# Antibody design against a GIY-YIG nuclease family protein

The target is a GIY-YIG nuclease family protein from Candidatus Bathyarchaeota archaeon.

Target sequence: MVLKGSYLLVLSVKKRIRFKPGSLPRAELPAGCYVYVGSAKGPGGFEKRVLRHLKKVKKARWHIDYLTGRKDVEVESVFYTSPRYSESLLINFLSSLGFRKVIKGFGTTDHPGDFSHLLYSGEDEGKTIDRIKSAMVKRGFYFILFEKDSLRGFSNHTRDVQKVGWGRVRG

Starting Fv, numbered sequentially along each chain: VH: QVQLQQSGPELVRPGASVKMSCKASGYTYTLTPMHWVKQRPGQALEWIGMIFPINGQSTLNQKFRGKATLNVDKSSNTAYMQLSSLTSEDSAVYYCAREESDRDYWGQGTTLTVSS VL: DIQMTQSPASLSASVGETVTITCRASENIYKQLTWYQQKQGKSPQLLVYNADKLVEGVPSRFSGSGSGTQFSLKINSLQPEDFGGYFCQHQLRTPRTFGGGTKLEVK

Predicted complex (target, then binder):
């Protein structure tokens, strides 16, 4: 059994990039911090989905792969949320905080009514993470935050979780 | 298959404390919380709170602050709830539950009777 | 706290009838609503999550609908095993408040 659910992927784009995300038109992203709303529904679940986002060398399957595979894009943190939170709820949550949707159609294959599942922060990654975290705490939202130093040992953490022992998650 | 096994019924006097357990067996992730729910006879369910097994952090319904304390022992895959200063209003069935994306797991319930 | 108002509190019906149970939330909960069935003496069983997603194995005569503040559970062509208790719960944020419940009894 694998953990499924929705998550927020916080990305830093170090330099302006131009790219073609799969079948979508060519797009451009200024340098800055972005948040991608993802859902782990496949047989590998959340653990494998996050490990895939951390890899630079991979065969692109989703729009997000065209970003996370770039050298000038870094995964800064991941928020795992309630297994019942939908992607649309998380998009609405981020929009309510002033994040702006970018790249029409990005990540919306399962939700064609959504404009995009990639949002621009307008702040650096530290302030972005703090704003999301503070808003989730204030609103009583369910989440577990994995920050950059925790992501390095992510697979070890999920193995320890399955053994029901002390994990390496930085709380 | 994940199963939640709760401790047996409790009969206690007013003013006492009780500690009940919920042991998860099978394959479980510590990233999702264990929820606790109260149900008095013939009444609606009441959410008590939740605890994250991975780090022991808990959130309580304000109604149960000072009444309930949630703990977890990751080495035994067991969640605990202690109820203090018991009164007849605490007589109920108490459930533990875990949710996943498309299903729930519920314990069988622990019946607590507070009787003078 | 988000209040959940469930109605009716009790409902009598015959096998083969169609019934509808409703829940109203005191504020927008989007689609973050679940429906549970509870037989007497048993723990709750999940029927519907995210307002309208039917749990695998639950008969298709059950359906959920709604968003925002108004939600319904519909049971078409009642079967003998459908009588019992029904509860909604919002799962937007803590505390995860339950509705008052509906007792569905055979007429």
């Amino acid at each position: 059994m694998v953990l499924k659910g929705s998550y927020l992927l916080v990305l830093s784009v170090k330099k302006r990039i131009r790219f073609k995300p799969g079948s979508l038109p060519r797009a451009e992203l200024p340098a800055g911090c972005y948040v991608y709303v993802g859902s782990a529904k496949g047989p590998g679940g959340f653990e494998k989905r996050v490990l895939r986002h951390l890899k630079k060398v991979k065969k692109a399957r989703w729009h997000i792969d065209y970003l996370t595979g770039r050298k000038d894009v870094e995964v800064e943190s991941v928020f795992y949320t309630s297994p019942r939170y939908s992607e649309s709820l998380l998009i609405n949550f981020l929009s309510s905080l002033g994040f702006r949707k970018v790249i029409k159609g990005f990540g919306t294959t399962d939700h064609p009514g959504d404009f995009s599942h990639l949002l621009y922060s307008g702040e650096d990654e530290g302030k972005t993470i703090d704003r999301i975290k503070s808003a989730m705490v204030k609103r009583g939202f369910y989440f577990i935050l994995f920050e950059k130093d925790s992501l390095r040992g992510f697979s070890n953490h999920t193995r320890d979780v399955q053994k029901v022992g002390w994990g390496r998650v930085r709380g | 298959q994940v199963q939640l096994q709760q401790s047996g019924p409790e009969l206690v006097r007013p003013g006492a404390s009780v500690k009940m357990s919920c042991k998860a067996s099978g394959y479980t992730y510590t990233l999702t919380p264990m929820h606790w729910v109260k149900q008095r006879p013939g009444q609606a369910l009441e959410w008590i709170g939740m605890i994250f097994p991975i780090n022991g952090q808990s959130t309580l319904n304000q109604k149960f602050r000072g009444k309930a304390t949630l703990n977890v022992d990751k080495s035994s895959n067991t969640a605990y709830m202690q109820l203090s200063s018991l009164t007849s209003e605490d007589s109920a069935v108490y459930y533990c539950a875990r949710e996943e994306s498309d299903r729930d797991y519920w314990g069988q319930g622990t019946t607590l009777t507070v009787s003078s | 706290d988000i209040q959940m108002t469930q109605s009716p509190a009790s409902l009598s019906a015959s096998v083969g009838e169609t019934v509808t149970i409703t829940c109203r939330a005191s504020e927008n909960i989007y689609k973050q609503l679940t429906w549970y069935q509870q037989k007497q003496g048993k723990s709750p069983q999940l029927l519907v999550y995210n307002a309208d997603k039917l749990v695998e194995g639950v008969p298709s005569r059950f359906s959920g609908s709604g968003s925002g503040t108004q939600f319904s559970l519909k049971i078409n062509s009642l079967q003998p095993e459908d009588f019992g208790g029904y509860f909604c719960q919002h799962q937007l944020r803590t505390p995860r408040t339950f509705g008052g419940g509906t007792k569905l009894e055979v007429k």

Every structure and binding outcome here is computed rather than measured.

## The CDR3 loops and target R84

Heavy E100->K + light Y49->W is much less likely to bind than the start, by the model. Originally, heavy E100 touches target M1 and makes a backbone hydrogen bond to target R84, which also rests against light Y49. The mutant cannot be placed reliably, so repulsion between the new lysine and that arginine is only a possibility.

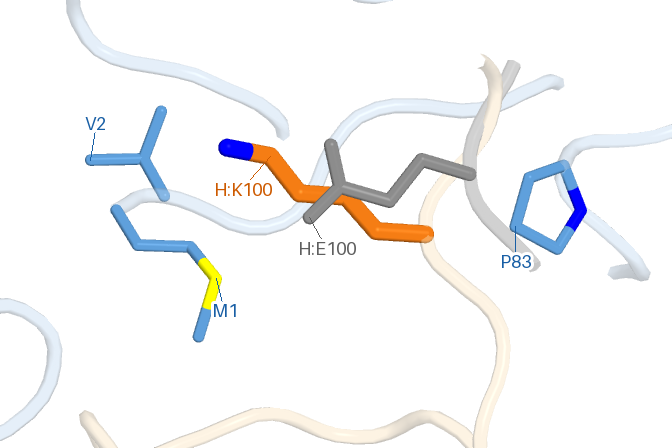
Heavy E100->K near target M1, V2 and P83, with the old side chain gray, the new one orange and target residues blue. The close-ups each come from a single predicted structure, whose polar contacts are dashed; the text counts only contacts that most of the models share.

Heavy D104->I + light L92->V is predicted to destabilize the complex greatly. Isoleucine cannot keep the aspartate's salt bridge to target R84, and valine shortens a side chain that lay against target L89. Either could matter, but no dependable structure emerges.

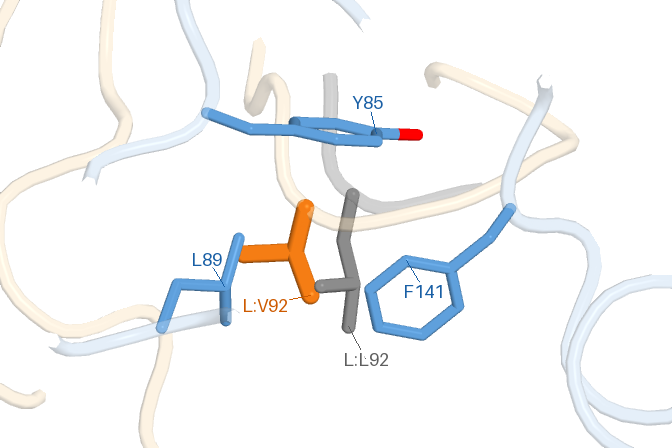
Light L92->V with target Y85, L89 and F141.

With heavy R103->L + light Q91->D, the model finds binding far less likely. Both original residues hydrogen-bond to target R84, heavy R103 through its backbone. An aspartate near an arginine looks attractive, but it is shorter than glutamine and may not reach; the mutant's placement is too uncertain to tell.

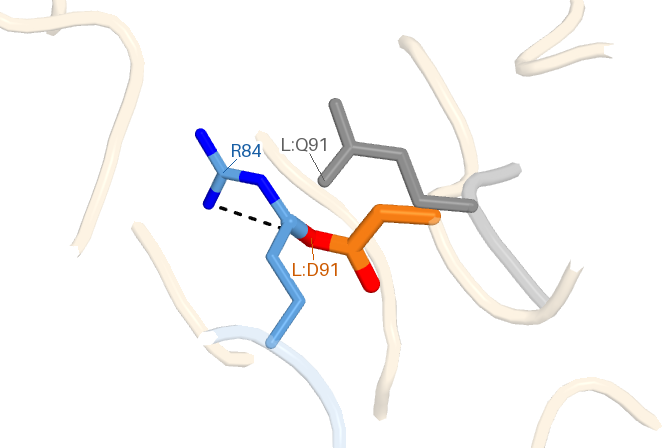
Light Q91->D with target R84.

Heavy D104->Q + light R93->Y is predicted to destabilize the complex. The neutral glutamine only grazes target R84, without the salt bridge. The tyrosine keeps contact with target R139 and F141, while light T94 takes over the packing on target G140. Both mutants lacking heavy D104 fare poorly, suggesting that its charge matters, though neither changes it alone.

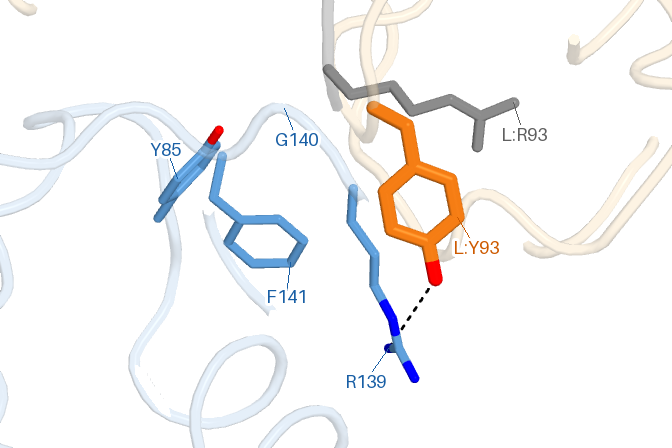
Light R93->Y with target Y85, R139, G140 and F141.

## CDR-L3, CDR-H2 and target G140 to F143

Heavy S58->A + light T94->L is predicted to stabilize the complex. Light L94 retains the backbone hydrogen bond to target G140 and adds packing against target G140 and Y142, and heavy M50 now meets that tyrosine too. Heavy position 58 makes no lasting contact either way. The added nonpolar contact plausibly outweighs the loss of heavy E99's salt bridge to target R84 and heavy L31's hydrogen bond to target Y142. Both mutations are carried forward in the best design so far.

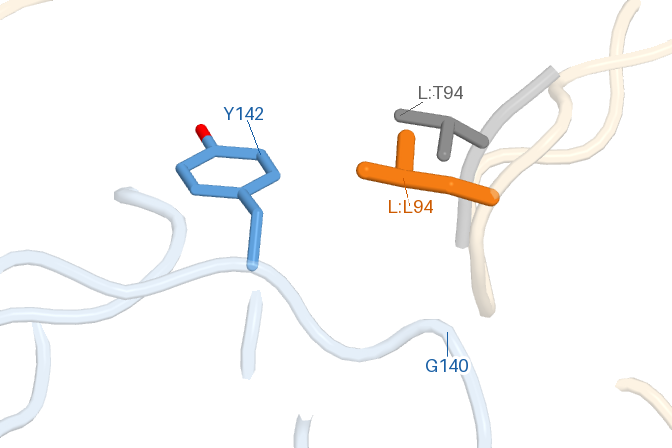
Light T94->L with target G140 and Y142.

Heavy Y29->F + heavy Q57->H makes binding less likely, by the model. Heavy Y29 hydrogen-bonds to the backbone of target M1 and V2, and heavy Q57 to that of target F143. Neither replacement holds a steady contact, the binder moves, and heavy L31 leaves target F46 and F146. The cost cannot be assigned to one mutation.

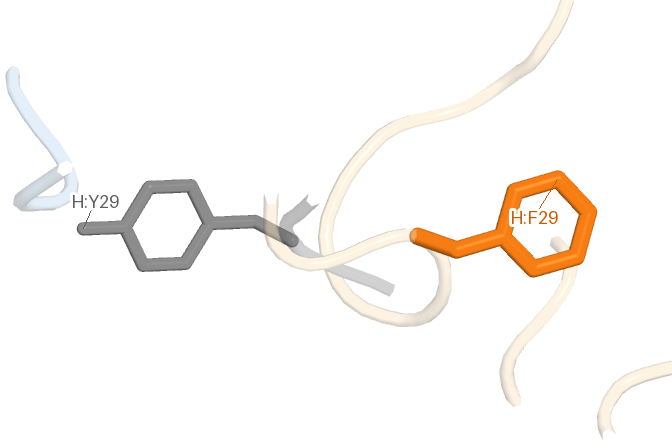
Heavy Y29->F, with the old binder laid onto the new pose and no target residue near enough to draw.

For heavy Q57->P + light L92->I, the prediction is a much less stable complex. Proline lacks the amide that reached the backbone of target F143. Isoleucine still touches target L89, but the backbone hydrogen bond to target Y85 disappears as the binder shifts. Both replacements restrict backbone shape, which may distort their loops.

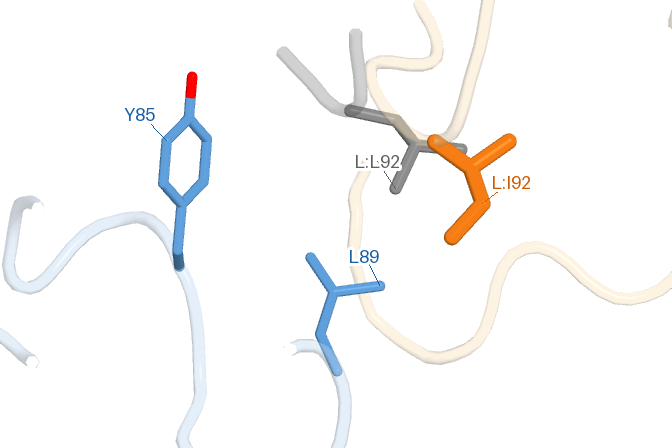
Light L92->I with target Y85 and L89.

## CDR-H1 and the surroundings of target R84

Heavy G26->R + light R96->K leaves the design far less likely to bind, by the model. Heavy position 26 has no steady contact before or after, and light position 96 only brushes the target. Nearby, however, heavy Y27 and Y29 let go of target M1, and heavy E99's restored salt bridge to target R84 does not compensate. The glycine may permit a loop shape that CDR-H1 needs.

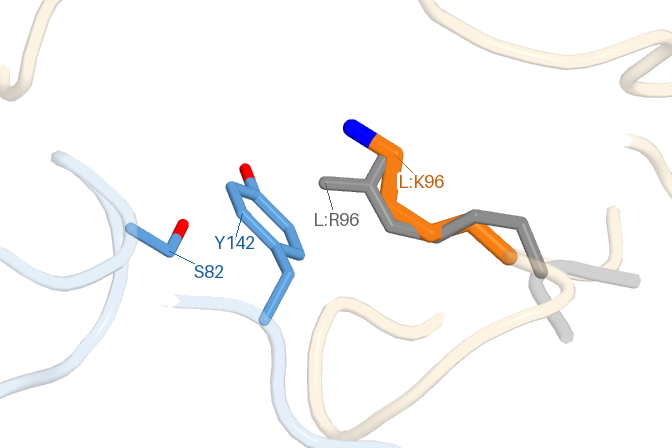
Light R96->K with target S82 and Y142.

Heavy P53->F + heavy R103->K leaves predicted stability about the same. Lysine preserves the hydrogen bond to target R84, understandably, since it comes from the backbone. Heavy position 53 still has no lasting contact, while a shift brings heavy L31 against target I144. Neither mutation is kept.

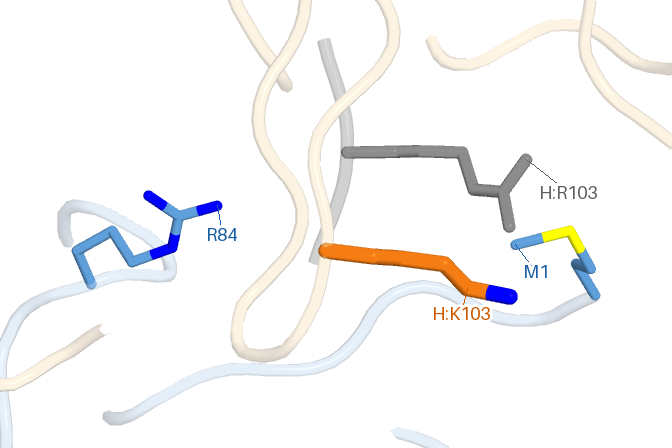
Heavy R103->K with target M1 and R84.

Heavy G26->F + light Y49->E is less likely to bind, by the model. The glutamate trades the tyrosine's packing on target R84 for a salt bridge. Heavy F26 finds no steady partner, and heavy Y27 and Y29 again lose their packing on target M1. This echoes the earlier glycine replacement, so a disturbed CDR-H1 may mask any benefit from the new charge pair.

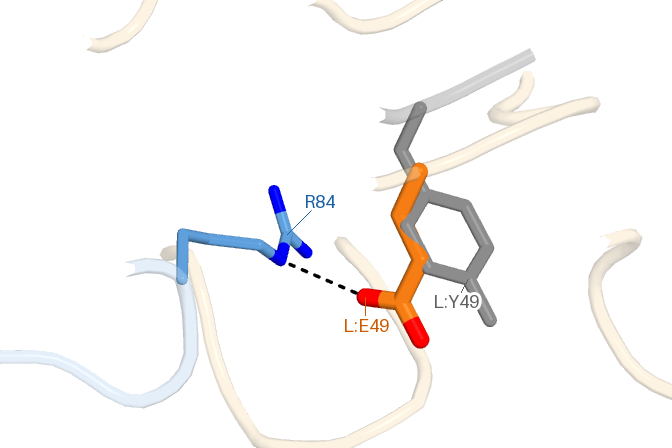
Light Y49->E with target R84.

Heavy Y29->S + light Y30->V is more likely to bind, by the model. Serine gives up the tyrosine's hydrogen bonds and packing at target M1 and V2 and only skims target L3 and E47. Valine retains little of the contact with target L89. These contacts do not explain the gain, but they show that neither tyrosine is indispensable. This mutant becomes the best design so far.

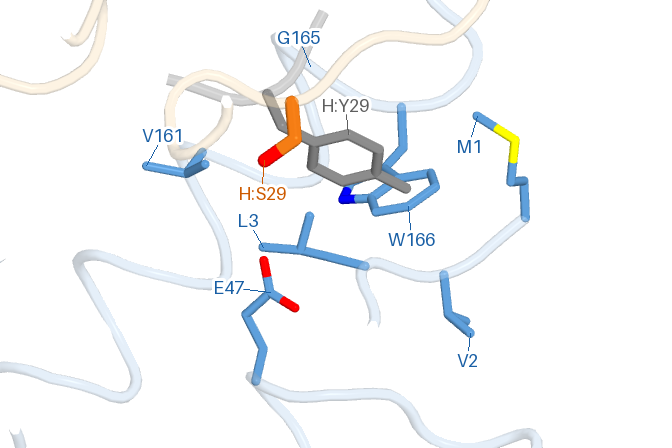
Heavy Y29->S with target residues including M1, V2, L3 and E47.

## The loops around target Y142 and P83

Heavy M50->A + light L94->S is predicted to destabilize the complex severely. Methionine and leucine both lie against target Y142, and their small replacements do not. The backbone bond to target G140 survives, but the binder shifts. Stripping the nonpolar cover from the aromatic ring is the likely cause.

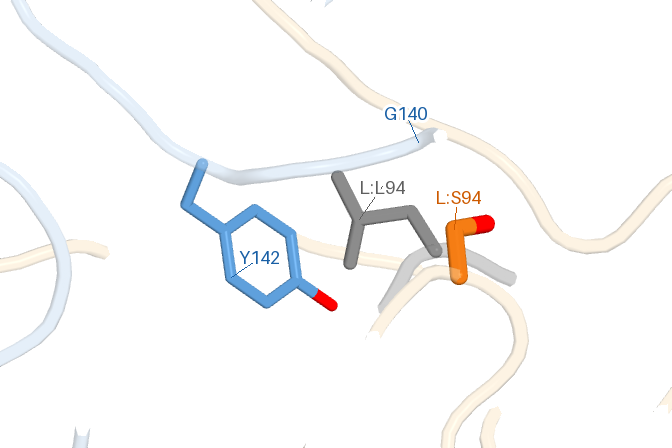
Light L94->S with target G140 and Y142.

With heavy I54->V + heavy S101->N, modelled binding becomes less likely. Valine loses the isoleucine's packing on target F146 and H157. Asparagine loses the serine's fit against target P83 and its backbone bond to target R84, and heavy E100's bond to that arginine goes too. There may be room only for a small side chain at heavy position 101.

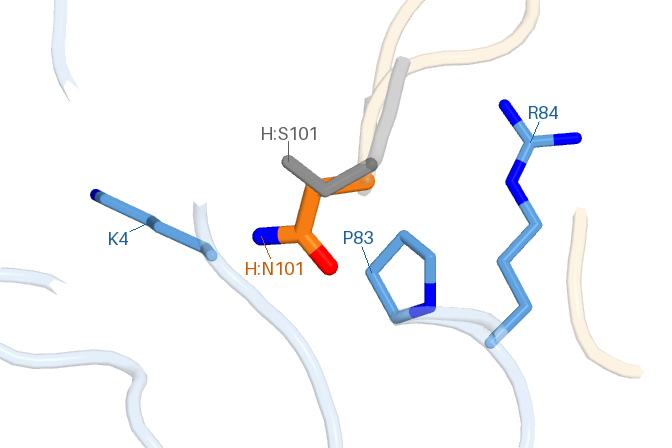
Heavy S101->N with target K4, P83 and R84.

Light Q91->W + light L94->W makes binding much less likely, by the model. The glutamine hydrogen-bonds to target R84, and the leucine sits against target Y142. Two bulky rings may overcrowd CDR-L3, although the mutant yields no trustworthy structure to confirm this.

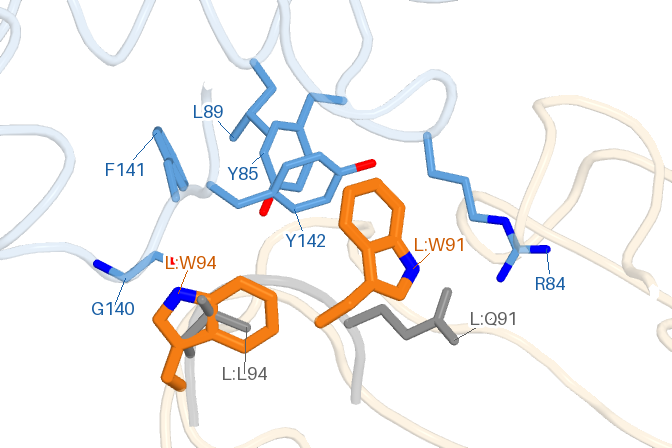
Light Q91->W + light L94->W with target R84, Y85, L89 and G140 to Y142.

## CDR-H1 and target W166

Heavy T28->K + light L94->P is predicted to destabilize the complex sharply. Lysine loses the threonine's faint contact with target W166. Proline loses both the packing on target Y142 and the backbone bond to target G140, the latter plausibly because it has no amide hydrogen to donate. Threonine, leucine and serine all make that bond.

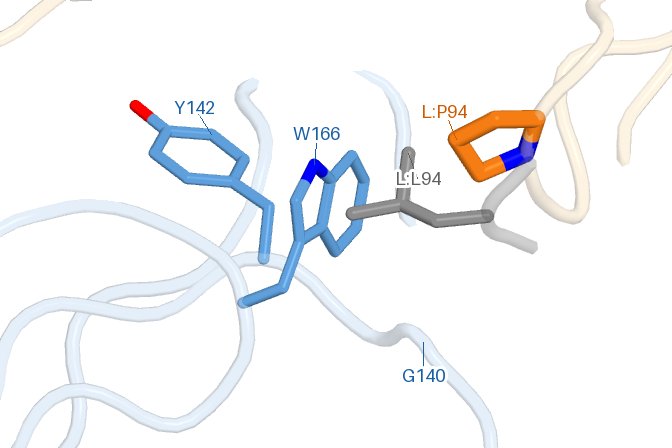
Light L94->P with target G140, Y142 and W166.

For heavy S29->H + heavy D102->E, the prediction is a more stable complex. Where serine hardly reaches, histidine packs against target L3 and E47 and hydrogen-bonds to the glutamate. The binder shifts, bringing heavy A24 and T28 against target W166, while light L94 leaves target Y142. Heavy position 102 only grazes target R84 in either form, so the histidine is the likelier contributor, though it is not tested alone. Both mutations are kept.

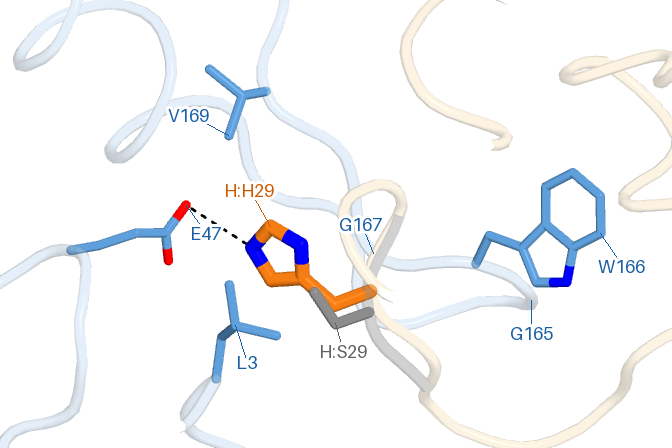
Heavy S29->H with target residues including L3, E47 and W166.

## The whole interface

This last mutant is the best design overall and is far more likely to bind than the start, by the model. It carries heavy Y29->H + heavy S58->A + heavy D102->E + light Y30->V + light T94->L, and its interface is predicted with confidence.

Final sequence: VH: QVQLQQSGPELVRPGASVKMSCKASGYTHTLTPMHWVKQRPGQALEWIGMIFPINGQATLNQKFRGKATLNVDKSSNTAYMQLSSLTSEDSAVYYCAREESERDYWGQGTTLTVSS VL: DIQMTQSPASLSASVGETVTITCRASENIVKQLTWYQQKQGKSPQLLVYNADKLVEGVPSRFSGSGSGTQFSLKINSLQPEDFGGYFCQHQLRLPRTFGGGTKLEVK

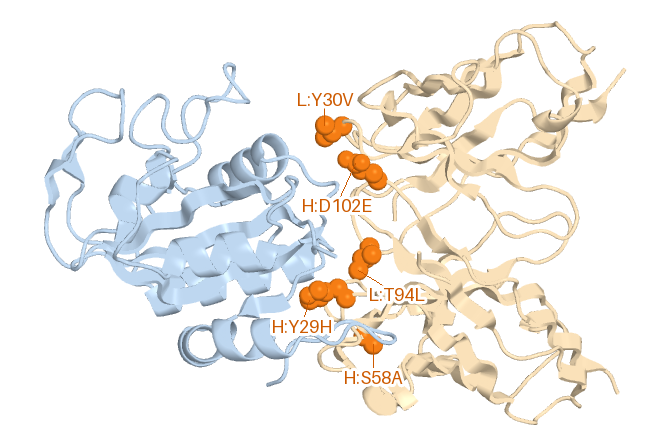
The final complex, with the target pale blue, the binder pale orange and side chains that differ from the start as orange spheres.

The predictions favor a binder that surrounds target R84 with an acid at heavy 104, a hydrogen-bonding glutamine at light 91 and a tyrosine at light 49. Backbone bonds from heavy E100 and the small heavy S101 add to this network, while light Q32 and N50 hold the arginine's backbone.

Along target Y142 to F146, they favor nonpolar side chains: heavy L31, P33, M50 and F52, with heavy Q57 bonding to the backbone of target F143. Light L92 and L94 supply backbone bonds to target Y85 and G140 respectively, and leucine fares best of the residues tried at both. At heavy 29, they favor a histidine that can both touch target L3 and bond to target E47, while CDR-H1, heavy P53 and nearby framework residues gather around target W166.

Because every mutant pairs two mutations, the cautions are inferences. The predictions disfavor removing heavy D104's charge, replacing heavy G26 or Q57, shrinking the side chains beside target Y142, and putting proline or tryptophan at light 94. They also give no reason to chase an extra salt bridge to target R84 at the expense of packing and backbone bonds elsewhere.